The target is a segment of FilI, the methanogenesis regulatory histidine kinase of Methanothrix harundinacea. The site considered here combines a strand, neighbouring loops and helical residues, and the binder is a 121-residue nanobody.

Target sequence: RDRLLSASAAASYSLLVNYDIDQIIIDVLQLLGEAVEADRAYIFENQTVDGEVLMSQRYEWTKGEVEPQINNPVLQSLPYHPDSSTFYEIISRGRPYVGLVKDLPESERAYLAPQGIVSILIVPIFVEDRLWGFIGFDDCHRERFWSNGEISVLQVAAGSIGGAFIR

Starting nanobody: DVQLVESGGGLVQPGGSLRLSCAASGFTFSRYYMGWFRQAPGKEREFIGAINNSGGSTYYADSEKGRFTISRDNSKNTLYLQMNSLRPEDTAVYYCAASKFWTSYFEYDYWGQGTLVTVSS

Predicted complex (target, then binder):
Amino acid sequence: RDRLLSASAAASYSLLVNYDIDQIIIDVLQLLGEAVEADRAYIFENQTVDGEVLMSQRYEWTKGEVEPQINNPVLQSLPYHPDSSTFYEIISRGRPYVGLVKDLPESERAYLAPQGIVSILIVPIFVEDRLWGFIGFDDCHRERFWSNGEISVLQVAAGSIGGAFIR
Amino acid sequence: DVQLVESGGGLVQPGGSLRLSCAASGFTFSRYYMGWFRQAPGKEREFIGAINNSGGSTYYADSEKGRFTISRDNSKNTLYLQMNSLRPEDTAVYYCAASKFWTSYFEYDYWGQGTLVTVSS
């Protein structure tokens, strides 16, 4: 608990004072991922193509021997599938998306289960009131339960990340 | 039209046991995570534990480890809380709640009205 608060504070400070944003984001993902004991931490960016919102993975941190997904082409220009999934509706309203992969709709399981994800937490990132993308955390081993305190701290960290992208 | 109705509360002696039920209607029960919460007089609402859609996965707050068991019967749209080895500090109003999320985050979608449990000799 105190580790996560300390990590969030350090991440927010680093985002304010440094100008090499790509390296700072990777360091922030490591700080947060270690503090919550996740197996992966990552950031997706949204793009709008012909009126459709697509998501692409831009940054990733992995713990130890966990298989990285940064070079997985399936995770580039990936549609949200709003007709068969509530994922976009939830995060676009500023709510975290949290669940056990085995309990999620098939449209989401199709992307998440092959990555070995058991439990997932997604926190939206807003830039000027627009859903810019999201930060995500995976547990690939346990049916991890995400506490109110963890989610609240990570929501603050996502805001700091959004602020850095304005620059 | 959504209703969660707790029952089974009452007066019980210390060391006793009690089983609470939560009858659900107005939504697709088997698609929701379910949780139990309680609120003692003058205190903030406290998370007890949660159970996933199928009932195959449970999570309990550290304070309740070993004494309470959550189960569900999706064919009867009913959630249960078995409480054993009850203590006076367990005296509270007990609430069931439904959520789309596997979390103790307090934004559960639906809440019951609660049932009072009093533990006293």
């Amino acid at each position: 608990r105190d580790r996560l608060l300390s990590a969030s504070a350090a991440a927010s400070y680093s985002l304010l004072v440094n100008y090499d944003i790509d390296q700072i984001i990777i360091d922030v993902l490591q700080l947060l991922g270690e503090a919550v004991e996740a197996d992966r931490a990552y950031i997706f960016e949204n793009q709008t193509v012909d009126g459709e919102v697509l998501m692409s993975q831009r940054y990733e941190w992995t713990k130890g021997e966990v298989e990285p997904q940064i070079n997985n082409p399936v995770l580039q220009s990936l549609p949200y599938h709003p007709d068969s999934s509530t994922f976009y509706e939830i995060i676009s309203r500023g709510r975290p998306y949290v669940g056990l992969v085995k309990d999620l709709p098939e449209s989401e399981r199709a992307y998440l289960a092959p990555q070995g994800i058991v439990s997932i937490l997604i926190v939206p990132i807003f830039v000027e009131d627009r859903l810019w993308g999201f930060i995500g955390f995976d547990d690939c081993h346990r049916e991890r339960f995400w506490s109110n305190g963890e989610i609240s701290v990570l929501q603050v960290a996502a805001g700091s990340i959004g602020g850095a992208f304005i620059r | 039209d959504v209703q969660l109705v707790e029952s089974g509360g009452g007066l019980v002696q210390p060391g006793g046991s009690l089983r609470l039920s939560c009858a659900a209607s107005g939504f697709t029960f088997s698609r929701y995570y379910m949780g139990w919460f309680r609120q003692a007089p003058g205190k903030e609402r406290e998370f007890i534990g949660a159970i996933n859609n199928s009932g195959g996965s449970t999570y309990y707050a550290d304070s309740e480890k070993g004494r309470f068991t959550i189960s569900r019967d999706n064919s009867k749209n009913t959630l249960y809380l078995q409480m054993n080895s009850l203590r006076p500090e367990d005296t509270a109003v007990y609430y069931c709640a439904a959520s789309k999320f596997w979390t103790s985050y307090f934004e559960y979608d639906y809440w019951g009205q609660g049932t009072l449990v009093t533990v006293s000799s």

Every structure and outcome below comes from computation, and none from measurement. Residues are numbered sequentially along each chain, without an antibody numbering scheme, and swaps are always in the binder.

## Step 1: F106→W

F106→W is predicted to make the binder neither tighter nor looser than the running best, for now the starting design. Both rings at this CDR3 position only graze target N148. Nearby, binder W102 gains a backbone hydrogen bond with target V98, while binder F101 loses its packing against target R95 and V98. Such gains and losses may cancel, and the swap is dropped.

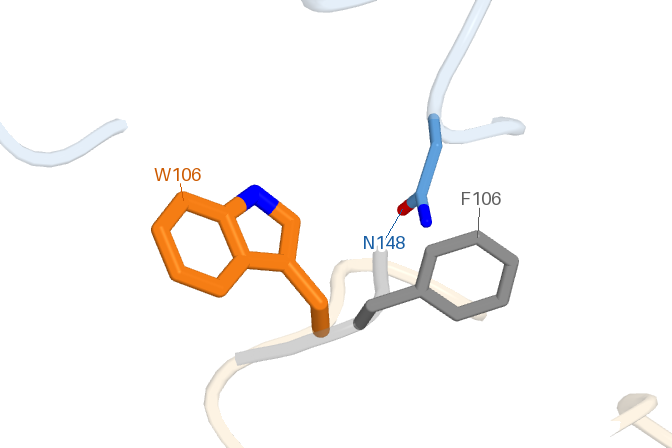
F106→W beside target N148, with the old side chain gray, the new one orange and the target's residues blue. In every panel, a dashed line is a polar contact in that particular model; the text goes by what most predictions agree on, which may be fewer bonds.

## Step 2: F106→Y

F106→Y on the target: a predicted improvement, giving a new running best. The tyrosine holds no lasting contact here, though its neighbour Y105 gains a backbone hydrogen bond to target N148. The added hydroxyl may help indirectly by settling the loop, but direct contacts do not explain the gain.

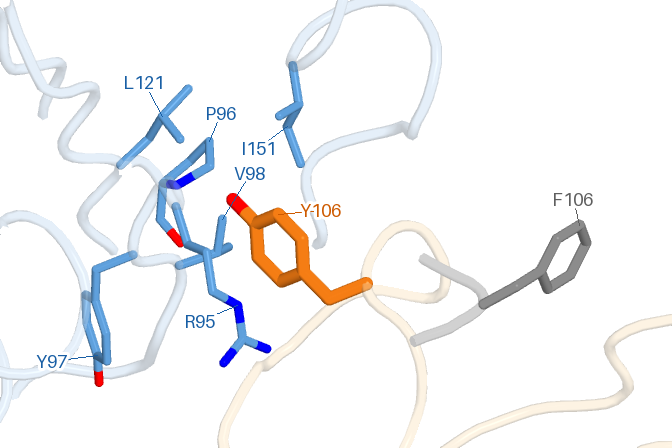
F106→Y near target R95, P96, Y97 and V98, with the old binder overlaid on the new pose.

## Step 3: Y59→M + F101→Y

Relative to the running best, Y59→M + F101→Y weakens the modelled association and is dropped. Beforehand, Y59 in CDR2 rests against target F145, and F101 in CDR3 against target I90, R95 and Y97. The variant cannot be placed reliably. Either losing the ring at 59 or adding a hydroxyl at 101 could be responsible.

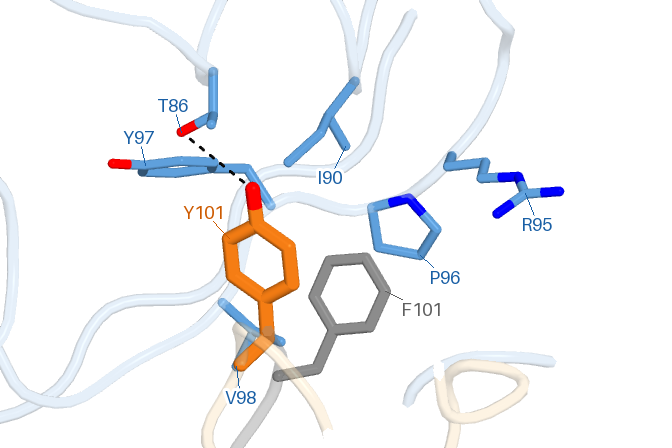
F101→Y among target residues including I90, R95, Y97 and V98.

## Step 4: S104→K

S104→K is expected to leave binding about as tight as in the running best, so serine stays. This CDR3 serine sits against target F145, whereas lysine only brushes target F145, W146 and N148. Binder K100 gains a salt bridge to target E89, and binder Y106 replaces Y105 against target N148. The flexible lysine seems to be accommodated through an even trade of contacts.

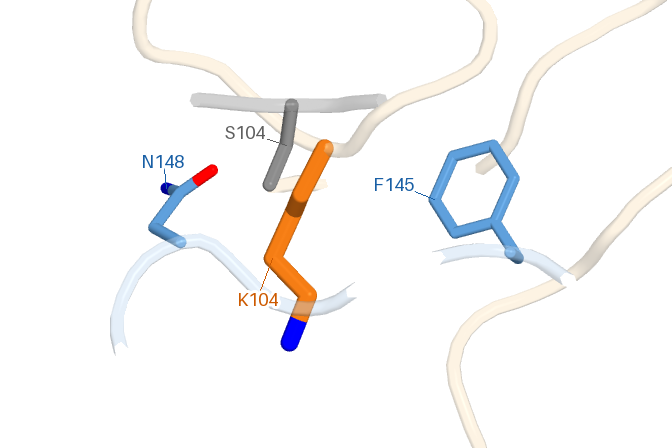
S104→K beside target F145 and N148.

## Step 5: K100→D

K100→D on the target: a large predicted impairment, so lysine stays. This CDR3 residue makes only glancing contact with target Y97 and V98, and the aspartate variant has no dependable pose. Such light contact does not explain the loss, although reversing the charge might disturb the loop or its electrostatic fit.

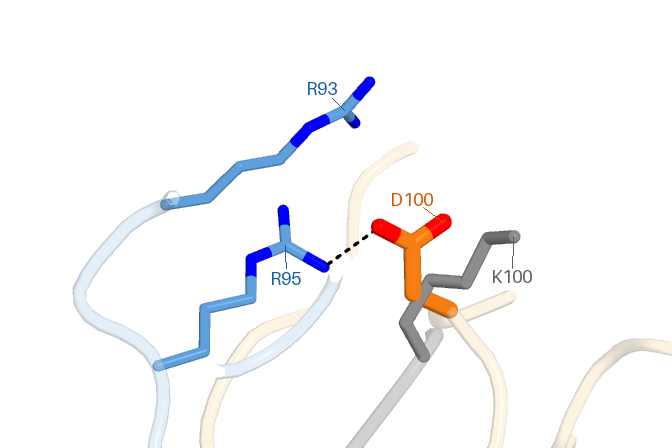
K100→D near target R93 and R95, with the old binder overlaid on the new pose.

## Step 6: Y105→I

Relative to the running best, Y105→I greatly weakens the computed association and is dropped. The CDR3 tyrosine lies against target helix residues N148 and I151, with a backbone hydrogen bond to N148 and another hydrogen bond to target Q155. Isoleucine leaves the pose uncertain, plausibly because it offers neither the broad ring nor the hydroxyl.

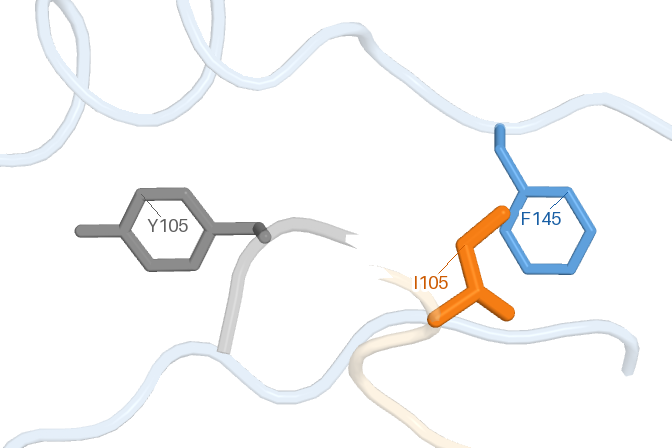
Y105→I near target F145, with the old binder overlaid on the new pose.

## Step 7: W102→M + S104→N

W102→M + S104→N is predicted to make a far looser binder than the running best, and neither swap is kept. W102 in CDR3 covers target V98, G99, L100 and F145 and pairs its backbone with that of V98, while binder S104 also touches F145. No reliable pose remains. Losing the large indole is a plausible cause, but the two swaps cannot be separated.

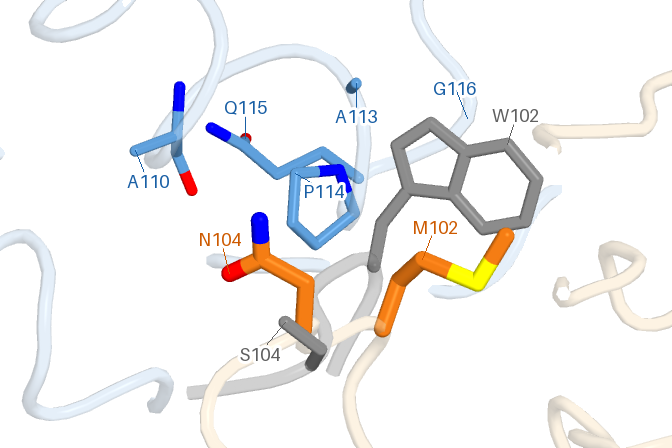
W102→M + S104→N near target A113, P114 and Q115, with the old binder overlaid on the new pose.

## Step 8: Y33→H + S104→D

Y33→H + S104→D on the target: a large predicted improvement, and both swaps carry forward. In CDR1, histidine keeps the tyrosine's hydrogen bond to target D103, but gives up its packing and its bond to the target L100 backbone. Binder D104 retains the serine's contact with target F145, extends to S147 and N148, and hydrogen-bonds to the N148 backbone.

Aspartate often suits the exposed backbone amides at the start of a helix, which may apply here. However, CDR2 also changes partners, with N52 now bonding to target E143 and N53 to target K102, and the credit belongs to the pair of swaps.

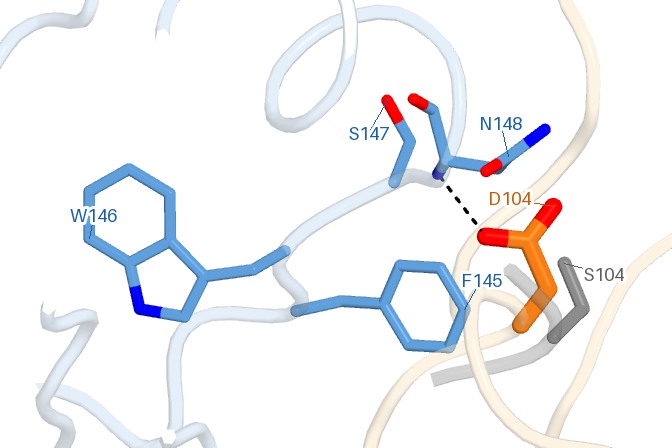
S104→D beside target F145, W146, S147 and N148.

## Step 9: N53→D

Relative to the running best, N53→D strengthens the modelled association and is kept. A hydrogen bond from this CDR2 position to target K102 becomes a salt bridge, with little change in side-chain size. The new charge also lies near target D103 and E143, but attraction to the lysine apparently outweighs their repulsion.

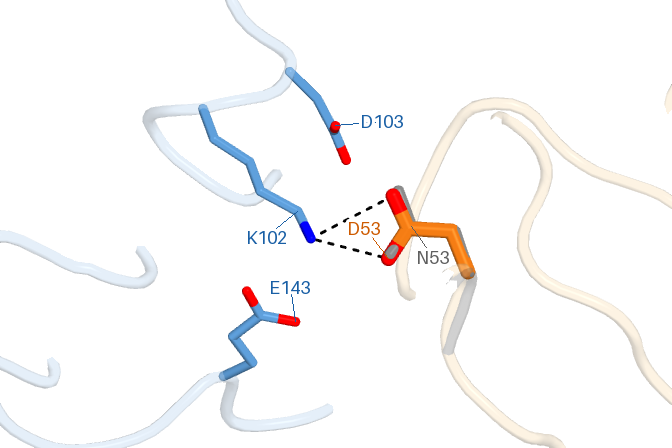
N53→D beside target K102, D103 and E143.

## Step 10: D104→W

D104→W is expected to bind far more loosely than the running best, so aspartate stays. Aspartate fits against target F145, S147 and N148, whereas the tryptophan variant has no trustworthy placement. Since lysine is tolerated in an earlier background, the trouble may be rigid bulk, together with loss of the acceptor for the N148 backbone.

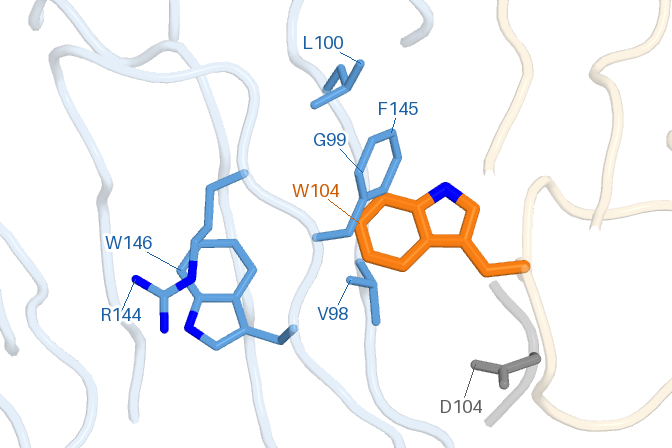
D104→W near target V98, L100, F145 and W146, with the old binder overlaid on the new pose.

## Step 11: Y59→L + Y105→V

Y59→L + Y105→V on the target: a large predicted impairment, and the pair is dropped. Binder Y59 contacts target F145 and S147, while binder Y105 spans target P96, N148, I151 and Q155. With smaller aliphatic side chains at both, the pose is unresolved. Step 6 suggests that the swap at 105 could suffice, leaving the cost at 59 unknown.

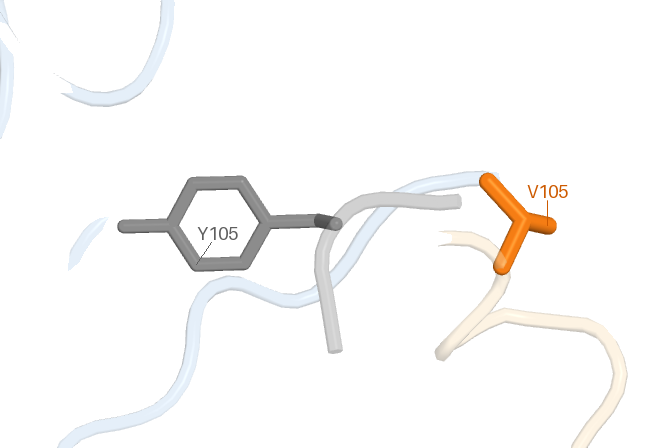
Y105→V, with the old binder overlaid on the new pose.

## Step 12: T103→N

Relative to the running best, T103→N sharply weakens the computed association and is dropped. This CDR3 threonine both touches target V98 and hydrogen-bonds to the target W146 backbone. The variant has no reliable pose, perhaps because the longer asparagine puts its polar group out of register.

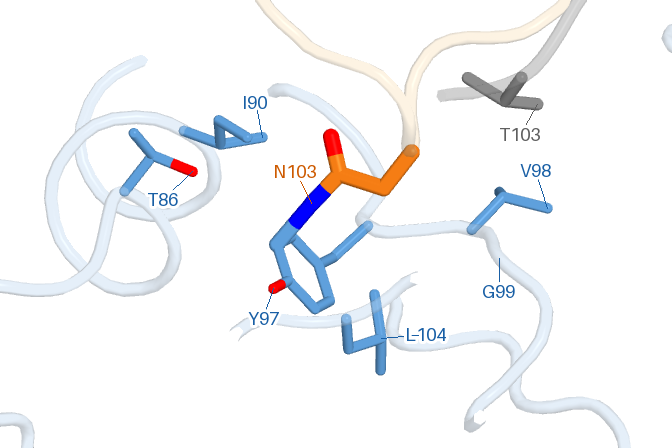
T103→N near target Y97, V98 and G99, with the old binder overlaid on the new pose.

## Step 13: T103→S + Y105→L

T103→S + Y105→L is predicted to make the binder much looser than the running best, so neither is kept. Serine preserves both of the threonine's contacts. Leucine lies against target P96, V98 and I151, but lacks the tyrosine's contact with N148 and hydrogen bond to Q155. That points to position 105 without proving it. Gains elsewhere, including a salt bridge from binder D62 to target R1, do not compensate.

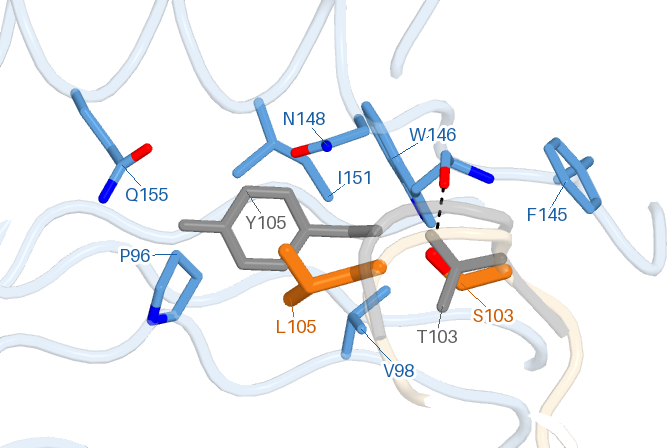
T103→S + Y105→L among target residues including P96, V98, W146, I151 and Q155.

## Step 14: Y105→K

Y105→K on the target: a large predicted impairment, so tyrosine stays. The variant cannot be positioned with confidence. Lysine is long and can donate hydrogen bonds, but presumably cannot replace a flat ring that rests on target P96, N148 and I151 while holding a hydroxyl toward Q155.

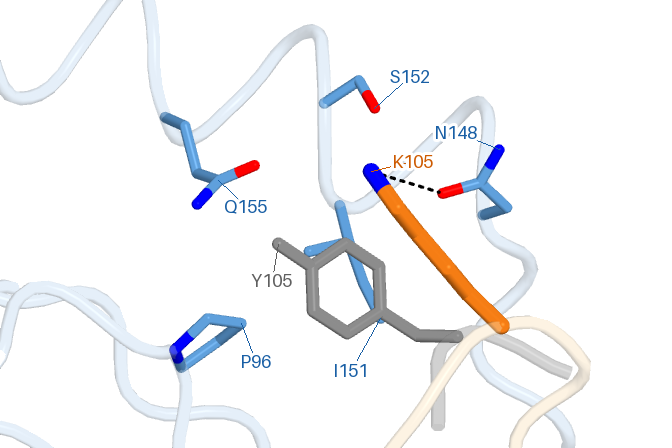
Y105→K beside target P96, N148, I151, S152 and Q155.

## The resulting design

The best design overall comes from step 9 and carries Y33→H + N53→D + S104→D + F106→Y. Its predicted binding is far better than that of the start.

Final nanobody: DVQLVESGGGLVQPGGSLRLSCAASGFTFSRYHMGWFRQAPGKEREFIGAINDSGGSTYYADSEKGRFTISRDNSKNTLYLQMNSLRPEDTAVYYCAASKFWTDYYEYDYWGQGTLVTVSS

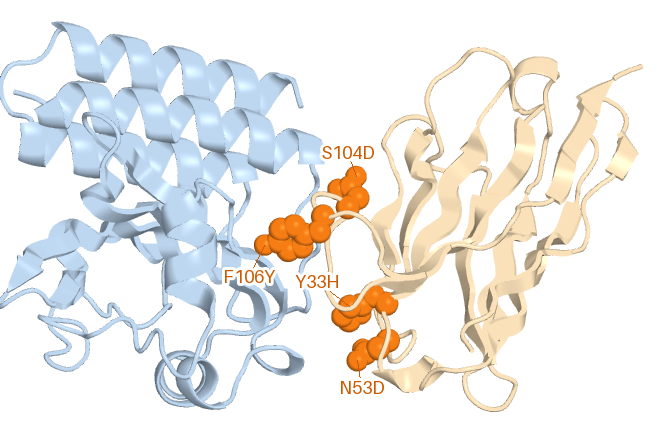
The final complex, with the target pale blue, the binder pale orange and the side chains that differ from the start as orange spheres.

The predictions favor a binder that surrounds target F145, here with F47, A50, Y59, W102 and D104. CDR3 carries much of the interface. It does best with a small hydroxyl-bearing residue at 103 for the target W146 backbone, tyrosine at 105 along the target helix, and tyrosine at 106, which in the final model rests on target R95 and V98 and bonds to the backbones of P96 and V98.

Among polar contacts, the models favor aspartate at 53 facing target K102. They also favor histidine at 33 and aspartate at 104 as a pair, bonding to target D103 and N148 respectively.

The predictions argue against aspartate at 100, asparagine at 103, tryptophan at 104, and aliphatic residues or lysine at 105. The binder's aromatic Y59, F101 and W102 are also best retained, though that evidence comes only from combined swaps.